# Reshaping a nanobody against a TF-B3 domain

The target is a TF-B3 domain-containing protein from rosids: MVMAPIVSKRLGKTDIEKRMTLPSKSLKYFPPLSGDTHVVDFPVRDESGRVWKFRIYTRKTDKKYPKPVLTKGWREFVCSKQIGIDDRVKFYMEKEEAESVKYSVRVEKAVKIFGAVFGHEPIHC

The starting nanobody, numbered sequentially rather than by an antibody scheme: QVQLQESGGGLVQAGGSLRLSCAASGNEEDLYQLGWYRQAPGKEREFVAAISWPGSTNYADSVKGRFTISRDNAKNTVYLQMNSLKPEDTAVYYCASWFRDYWGQGTQVTVSS

Here is the predicted structure of the unmutated complex.
């Protein structure tokens, strides 16, 4: 059975250089944010088995229409996987036990057939 | 429109236990993440625990190991099992949705020493 991702996003410049915007509907599946700080940290396993710790954050002013982003840990992941503009990231969840939910992430590299020169900025790690 | 109805509060001696319930209704997206907050007299409301739709949880440090949040998605009900209660847990407990624009009326929990 092929598991559907809970997030599938083609990454833009801001996603790889600063923070990744999450679809608000994905909050259904991710661990709940704490009310006062509007953050949650959670472990995510990549395809090599390495565990990363990411932070989801929303602004207090976004109460009715939250605009969640991945912040802490995300840029290190981008640098480690050499993620660029137009690459795709997919997040998955698994429910292993009644009280346990695990998260994983996969990266799909863009295929460039007609390579045009786009403003290409190196990612400083 | 979201409605949240708390129940299960009461008076209990220190070291005792209570189980709070929150019956929720409304649009599914407003019920994705539900949580418990509490407010003691003279203090600001504070986060206690929250739970997402598949069952991932988050707890305030002050209640970890003593409180357990759970949910029954078939009944749209969220529970807070409170064990090893302390006088400091005395507060009005509110059920709330993720957006915090929807709150119940609260249920009083009083822990006597």
């Amino acid at each position: 059975m092929v598991m559907a991702p809970i997030v599938s996003k083609r990454l833009g410049k801001t996603d790889i250089e600063k923070r990744m915007t999450l679809p608000s509907k994905s909050l259904k599946y991710f661990p709940p944010l704490s009310g006062d700080t509007h953050v949650v940290d959670f472990p995510v396993r990549d395809e090599s088995g390495r565990v990363w710790k990411f932070r989801i954050y929303t602004r207090k002013t976004d109460k009715k229409y939250p605009k969640p982003v991945l912040t802490k840990g995300w840029r290190e992941f981008v640098c480690s996987k050499q993620i660029g503009i137009d690459d795709r990231v997919k997040f998955y969840m698994e429910k292993e036990e009644a009280e346990s939910v695990k998260y994983s992430v996969r990266v799909e590299k863009a295929v460039k057939i007609f390579g045009a020169v786009f403003g290409h900025e190196p990612i400083h790690c | 429109q979201v409605q949240l109805q708390e129940s299960g509060g009461g008076l209990v001696q220190a070291g005792g236990s209570l189980r709070l319930s929150c019956a929720a209704s409304g649009n599914e997206e407003d019920l994705y993440q539900l949580g418990w907050y509490r407010q003691a007299p003279g203090k600001e409301r504070e986060f206690v625990a929250a739970i997402s739709w598949p069952g991932s949880t988050n707890y305030a440090d002050s209640v970890k190991g003593r409180f357990t949040i759970s949910r029954d998605n078939a009944k749209n009900t969220v529970y807070l099992q409170m064990n090893s209660l302390k006088p400091e847990d005395t507060a009005v407990y509110y059920c709330a949705s993720w957006f915090r624009d929807y709150w119940g009326q609260g249920t009083q929990v009083t822990v006597s020493s």

All structures here are computed, and every effect on binding is an estimate that no experiment has tested.

## The three binding loops

What does replacing binder Trp98 with Gly do to target engagement?

Prediction: Probably much weaker engagement. Trp98, in CDR3, rests against target Leu33. Glycine removes that hydrophobic contact, and the mutant has no reliable modeled pose. The starting nanobody remains the working design.

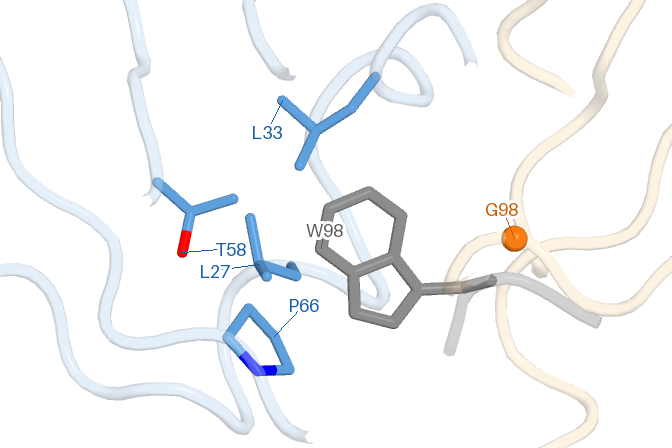
Trp98 to Gly, with the old side chain gray, the replacement orange, and target Leu27, Leu33, Thr58 and Pro66 blue. The close-ups each come from a single predicted structure, whose polar contacts are dashed; the discussion ignores those that don't recur across predictions.

Does the binder attach better after Ser52 to Ile and Trp53 to Glu?

Prediction: No, it attaches far less well. In CDR2, Ser52 only grazes the target, while Trp53 lies against target Lys28 and shares a backbone hydrogen bond with it. No convincing complex emerges, and either replacement could be responsible.

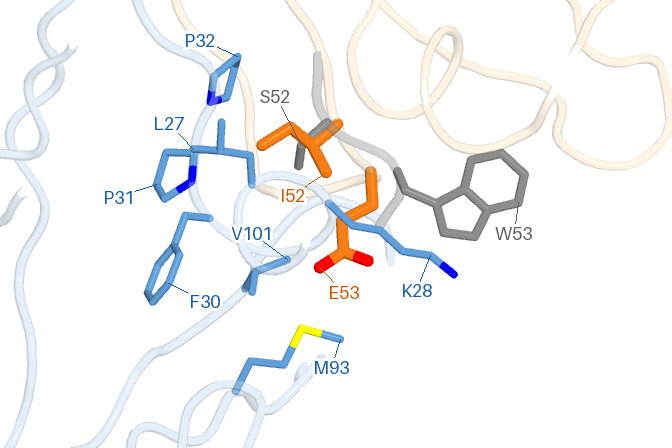
Ser52 to Ile and Trp53 to Glu, overlaid on the earlier pose near target Lys28, Phe30 and Pro32.

Is Tyr32 to Thr worth making in the binder?

Prediction: Probably not; binding is expected to fall sharply. Tyr32, in CDR1, leans on target Lys28. Threonine may be too short to cover the lysine's hydrocarbon stem, though the mutant's pose is too uncertain to tell.

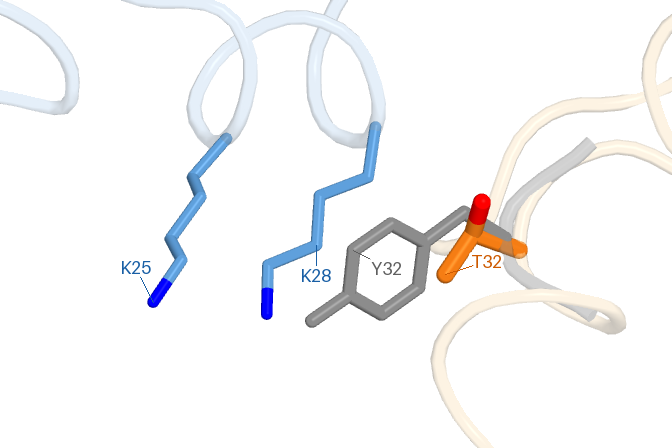
Tyr32 to Thr beside target Lys25 and Lys28.

## Along the target's exposed backbone

Is the mutant with Ser52 to Asn and Pro54 to Ala the better binder?

Prediction: Yes, it is predicted better, and both replacements enter the working design. Where serine made little contact, Asn52 meets target Lys28 and hydrogen bonds to the backbone of Tyr29 and Phe30. Ala54 trades proline's contacts with target Tyr29, Met93 and Lys95 for a backbone hydrogen bond with Lys28.

Elsewhere, CDR1 gains contact with target Ser24 and Leu27, while binder Ala50 and Ser56 leave target Pro32 and Pro31. The asparagine's bonds are a plausible benefit, but the two replacements' contributions cannot be separated.

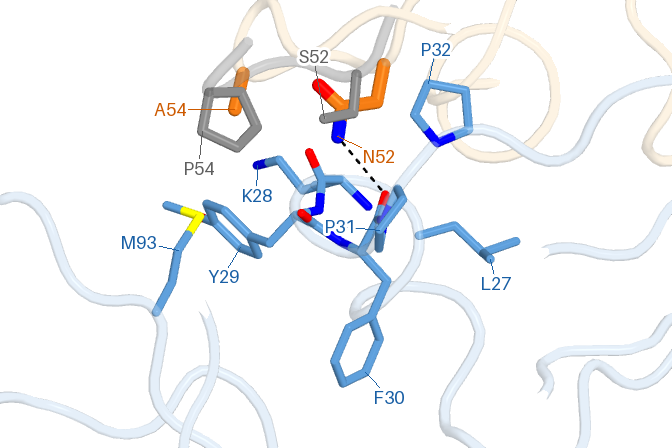
Ser52 to Asn and Pro54 to Ala near target Lys28, Tyr29, Phe30 and Met93.

On a budget that covers only improved binding, does binder Asn52 to Gly qualify?

Prediction: It doesn't; modeled binding goes down. Glycine loses the hydrogen bonds to target Tyr29 and Phe30 and merely brushes Lys28 and Pro32. Some CDR1 contacts go too, suggesting that the amide helps seat the neighboring loop.

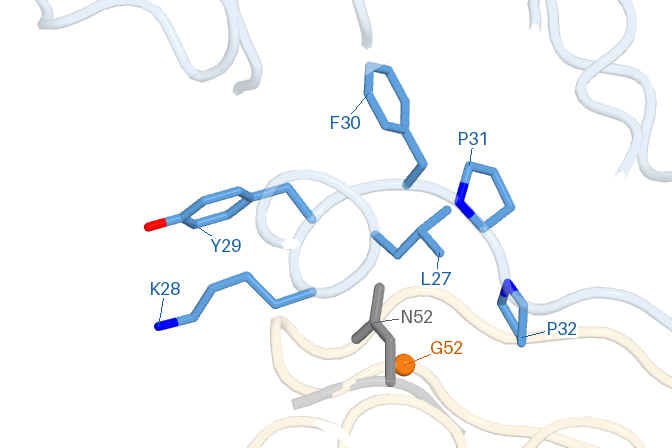
Asn52 to Gly beside target Lys28, Tyr29, Phe30 and Pro32.

How does binder Gln33 to Lys affect engagement?

Prediction: Probably much weaker engagement. Gln33, in CDR1, hydrogen bonds to the backbone of target Leu27, Phe30 and Leu33. Its neutral amide can both donate and accept, whereas charged lysine only donates, which may explain why the mutant cannot be placed reliably.

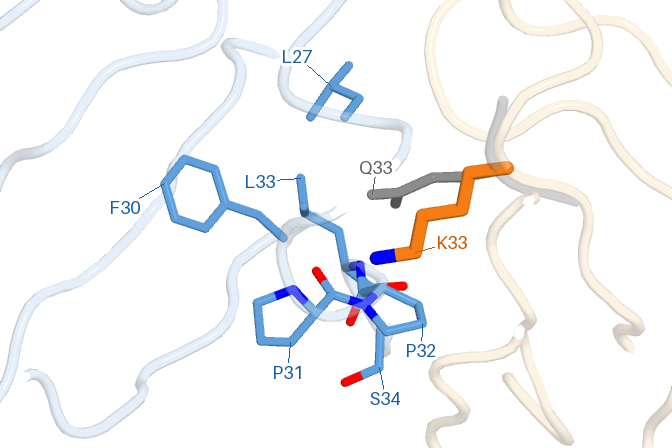
Gln33 to Lys, overlaid on the earlier pose near target Leu27, Phe30 and Leu33.

With Ile51 to Tyr and Asn52 to Asp, does the binder attach better than before?

Prediction: No, far less well. Ile51 only skims target Pro32, but Asn52 bonds to the target backbone, and aspartate cannot donate to backbone carbonyls. Either that change or the bulky tyrosine could account for the lack of a credible pose.

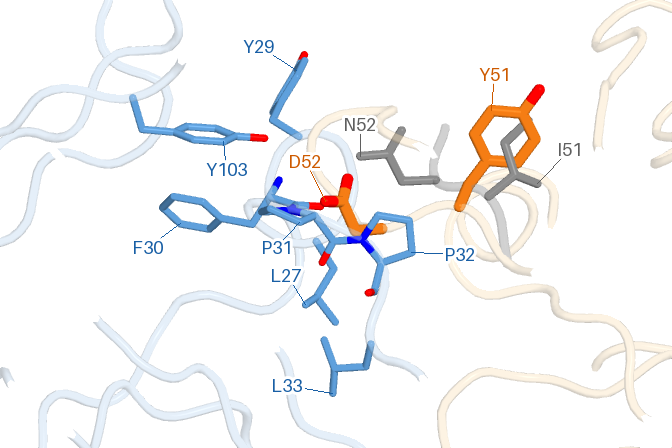
Ile51 to Tyr and Asn52 to Asp, overlaid on the earlier pose near target Tyr29, Phe30 and Pro32.

What about binder Asn58 to Ala: is it worth it?

Prediction: Not for binding; little change is expected. Alanine gives up this CDR2 residue's hydrogen bonds to target Ser34 and the Pro32 backbone, while binder Gln33 gains one to the backbone of target Pro31. The lost bonds appear dispensable or compensated. The working design keeps Asn58.

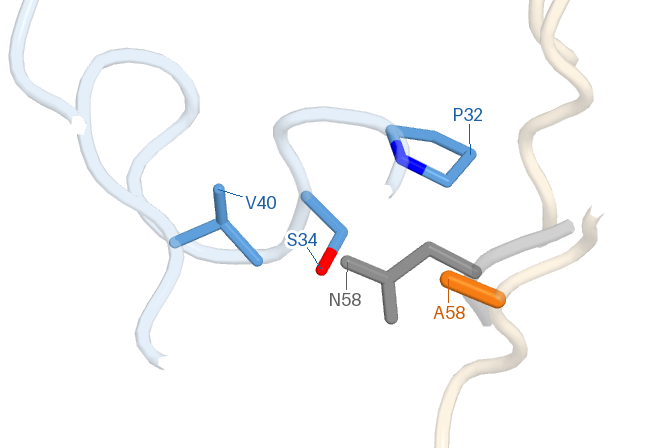
Asn58 to Ala near target Pro32, Ser34 and Val40.

## CDR1 and the target helix

Does Tyr32 to Pro make the better binder?

Prediction: No, it is predicted far worse. Binder Tyr32 now spans target Ser24, Lys25, Leu27 and Lys28. Proline removes the broad aromatic ring and constrains the backbone. As with threonine, no trustworthy pose results, suggesting that the ring matters.

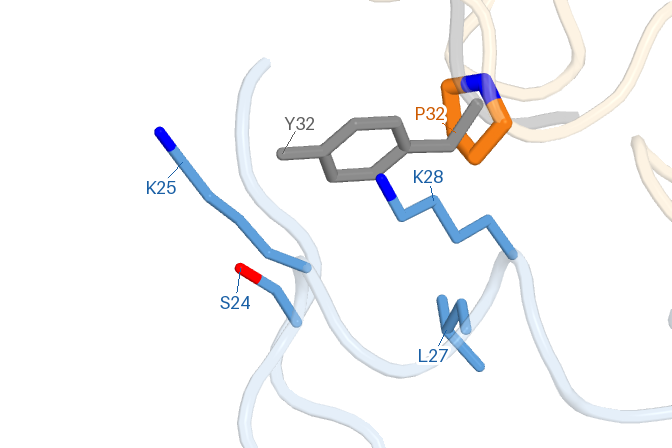
Tyr32 to Pro beside target Ser24, Lys25, Leu27 and Lys28.

If only gains in binding merit the expense, does binder Glu29 to Leu qualify?

Prediction: It doesn't; predicted binding drops. Glu29 hydrogen bonds to target Ser24 and touches Tyr65. Leucine contacts target Ser24 and Pro66 but cannot make that bond, and binder Tyr32 and Gln33 lose contacts too. A polar side chain seems better suited here.

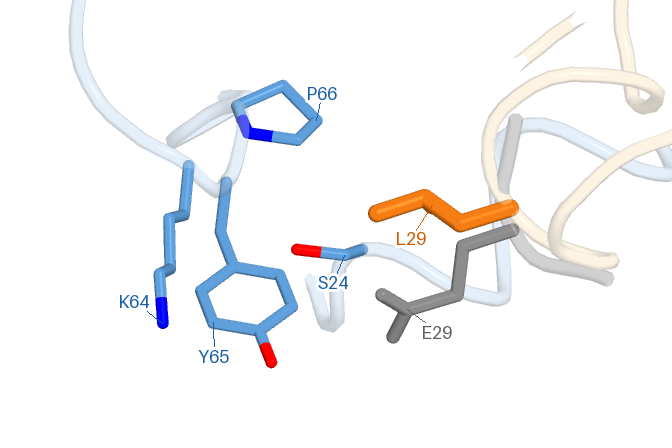
Glu29 to Leu near target Ser24, Tyr65 and Pro66.

## CDR2, CDR3 and the target loops

What happens to engagement with binder Ile51 to Trp and Arg100 to Ile?

Prediction: It probably becomes much weaker. Ile51 hardly meets the target, while Arg100, in CDR3, rests on target Pro66. Without a dependable pose for the mutant, neither replacement can be singled out.

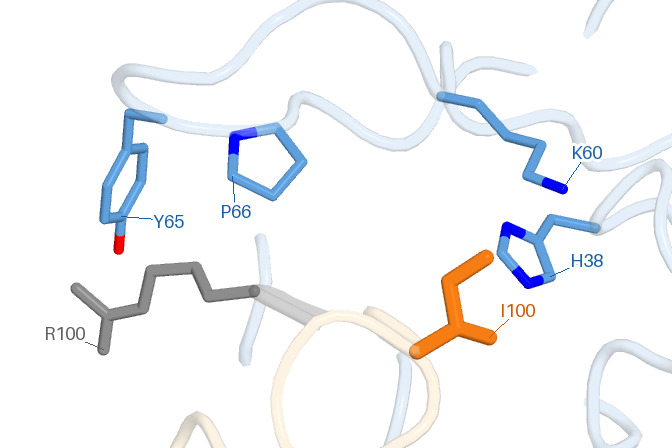
Arg100 to Ile, overlaid on the earlier pose near target His38, Lys60, Tyr65 and Pro66.

Does the binder attach better with Asn52 to His and Phe99 to Arg?

Prediction: No, it attaches far less well. The pose shifts, and His52 bonds to the backbone of target Lys28 instead of Tyr29 and Phe30. Phe99's hydrophobic contacts with target Leu27 and Pro66 give way to an arginine that bonds to target Tyr65 but sits near Lys64. Charge repulsion and lost packing may both contribute, as may the histidine.

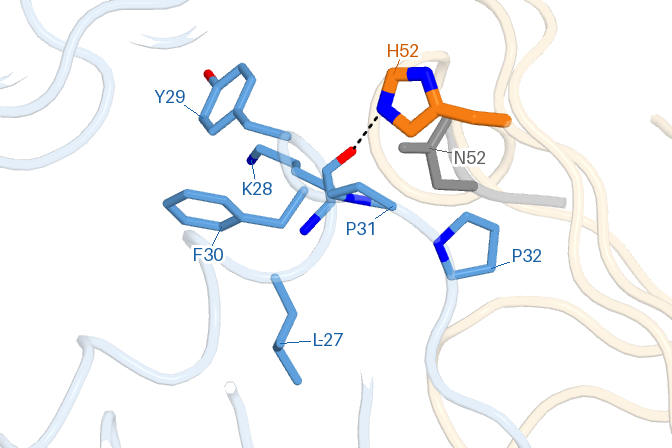
Asn52 to His beside target Lys28, Tyr29, Phe30 and Pro32.

Is binder Ile51 to Phe worth trying on its own?

Prediction: Probably not; a steep fall in binding is expected. Ile51's glancing contact with target Pro32 does not explain why the pose becomes unreliable. Every mutant with an aromatic ring here fares badly, so the bulk may disturb the nanobody's own packing beneath CDR2.

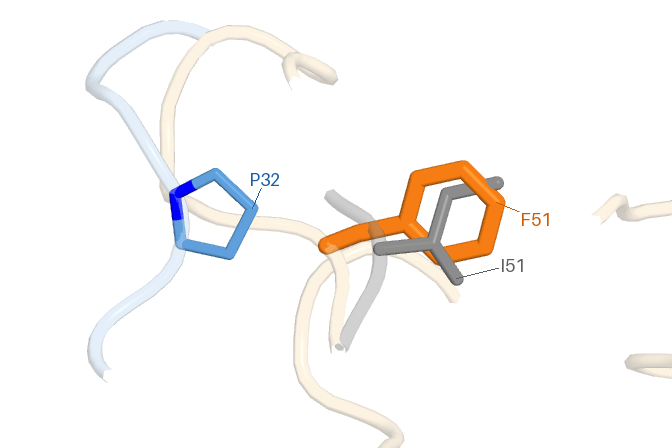
Ile51 to Phe, overlaid on the earlier pose near target Pro32.

Is the Trp98 to Asn mutant the better binder?

Prediction: No, it is predicted comparable. In the working design, Trp98 touches target Leu27, Leu33, His38 and Thr58. Asparagine instead hydrogen bonds to the Leu33 backbone, and binder Asp101 gains contact with target Lys60. The exchange appears even, and Trp98 stays.

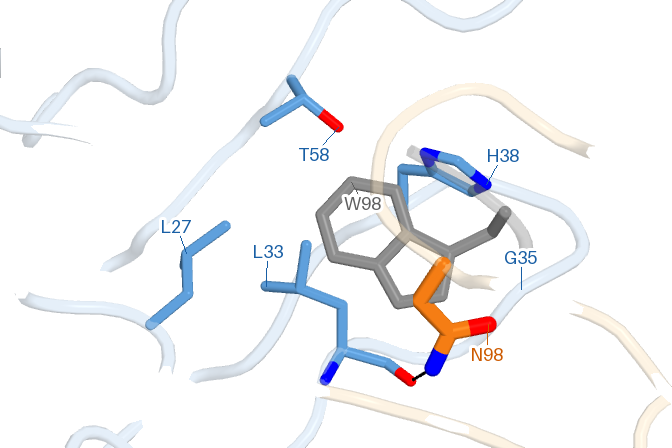
Trp98 to Asn near target Leu27, Leu33, His38 and Thr58.

With funds only for stronger binders, does Asn52 to Asp plus Arg100 to Tyr qualify?

Prediction: It doesn't; computed binding falls a long way. The binder loses the amide that bonds to target Tyr29 and Phe30 and the arginine beside target Pro66, and finds no clear pose. Aspartate is again suspect, but it is never tested alone.

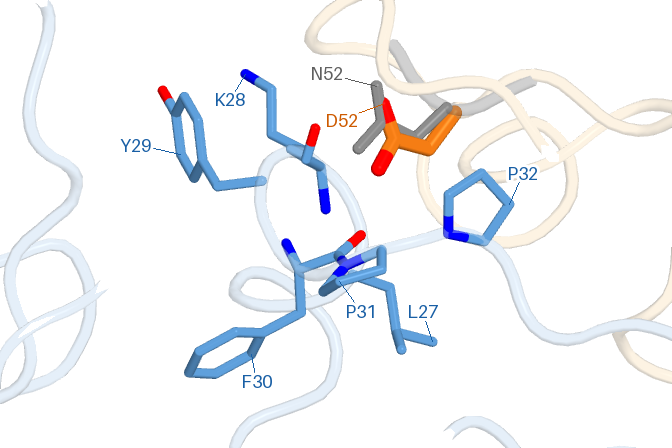
Asn52 to Asp, overlaid on the earlier pose near target Lys28, Tyr29 and Phe30.

What is the consequence of binder Ser56 to Val for engagement?

Prediction: Probably stronger engagement, and Val56 joins the working design. This CDR2 position swaps a hydrogen bond to target Lys102 for contacts with target Pro32 and Val101, a nonpolar patch that likely suits valine. Binder Ala50, Asn52 and Ala54 also gain contacts, although Asn58 no longer rests on target Pro32.

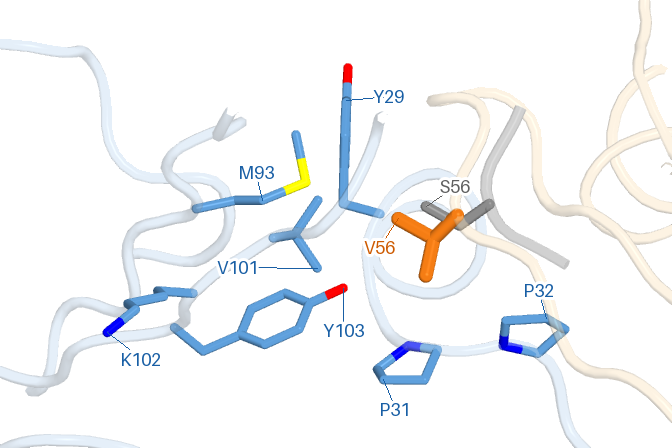
Ser56 to Val near target Pro32, Val101 and Lys102.

In this working design, does the binder attach better after Trp98 to Gly?

Prediction: Yes, it attaches better, and Gly98 is carried forward. Tryptophan's contacts with target Leu33, His38 and Thr58 all but vanish, yet binder Phe99 now reaches Leu33 and Thr58. Framework Tyr37 settles against target Gly35, while binder Trp53 loses its backbone bond to target Lys28.

The same replacement is strongly disfavored in the starting nanobody. Perhaps the revised CDR2 now holds the pose well enough for CDR3 to shed the ring and repack.

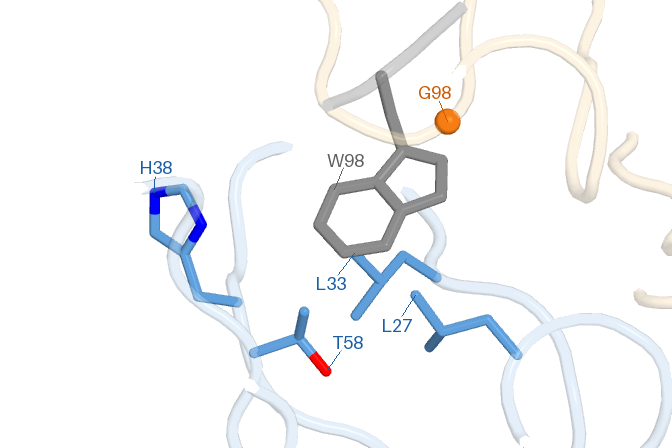
Trp98 to Gly near target Leu27, Leu33, His38 and Thr58.

Is Asn52 to Gln worthwhile for the binder?

Prediction: Probably not; binding is predicted to fall. Asn52 now bonds to the backbone of target Lys28, Tyr29 and Phe30. Glutamine bonds to that of Leu27 instead, and binder Gln33 loses its own bond there. One extra carbon apparently carries the amide past its best partners, so Asn52 stays.

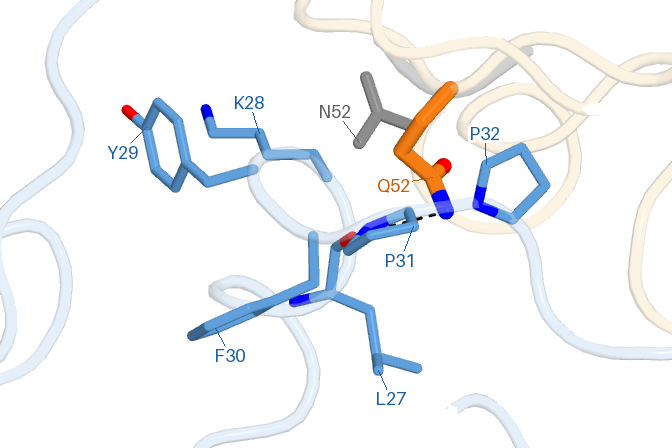
Asn52 to Gln beside target Leu27, Lys28, Tyr29 and Phe30.

## The whole interface

The best design combines Ser52 to Asn, Pro54 to Ala, Ser56 to Val and Trp98 to Gly. It is predicted to bind far better than the starting nanobody, with a confidently modeled interface.

Its sequence: QVQLQESGGGLVQAGGSLRLSCAASGNEEDLYQLGWYRQAPGKEREFVAAINWAGVTNYADSVKGRFTISRDNAKNTVYLQMNSLKPEDTAVYYCASGFRDYWGQGTQVTVSS

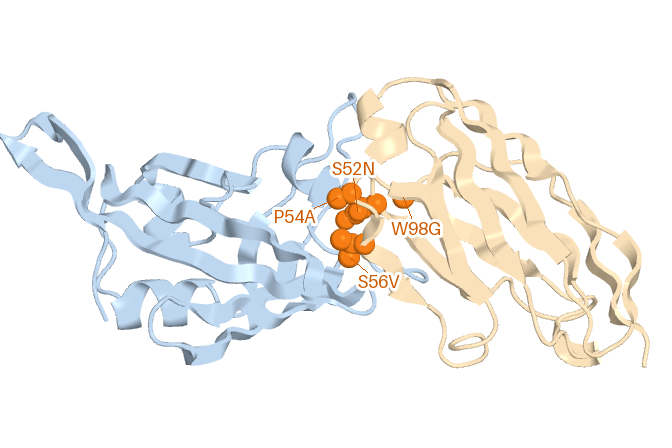
The final complex, with the target pale blue, the binder pale orange and the changed side chains as orange spheres.

The predictions favor a binder that meets this target's exposed backbone, from Leu27 to Leu33, with neutral amides of suitable reach: Gln33 and Asn52. Around these, they favor an aromatic Tyr32 on the target helix, a polar Glu29 near target Ser24, and a compact hydrophobic Val56 against target Pro32 and Val101. In CDR3, Phe99 covers target Leu27, Leu33 and Pro66, and Gly98 is favored only with the revised CDR2.

They argue against aromatic rings at binder position 51, lysine at 33, threonine or proline at 32, and removing or lengthening the side chain at 52.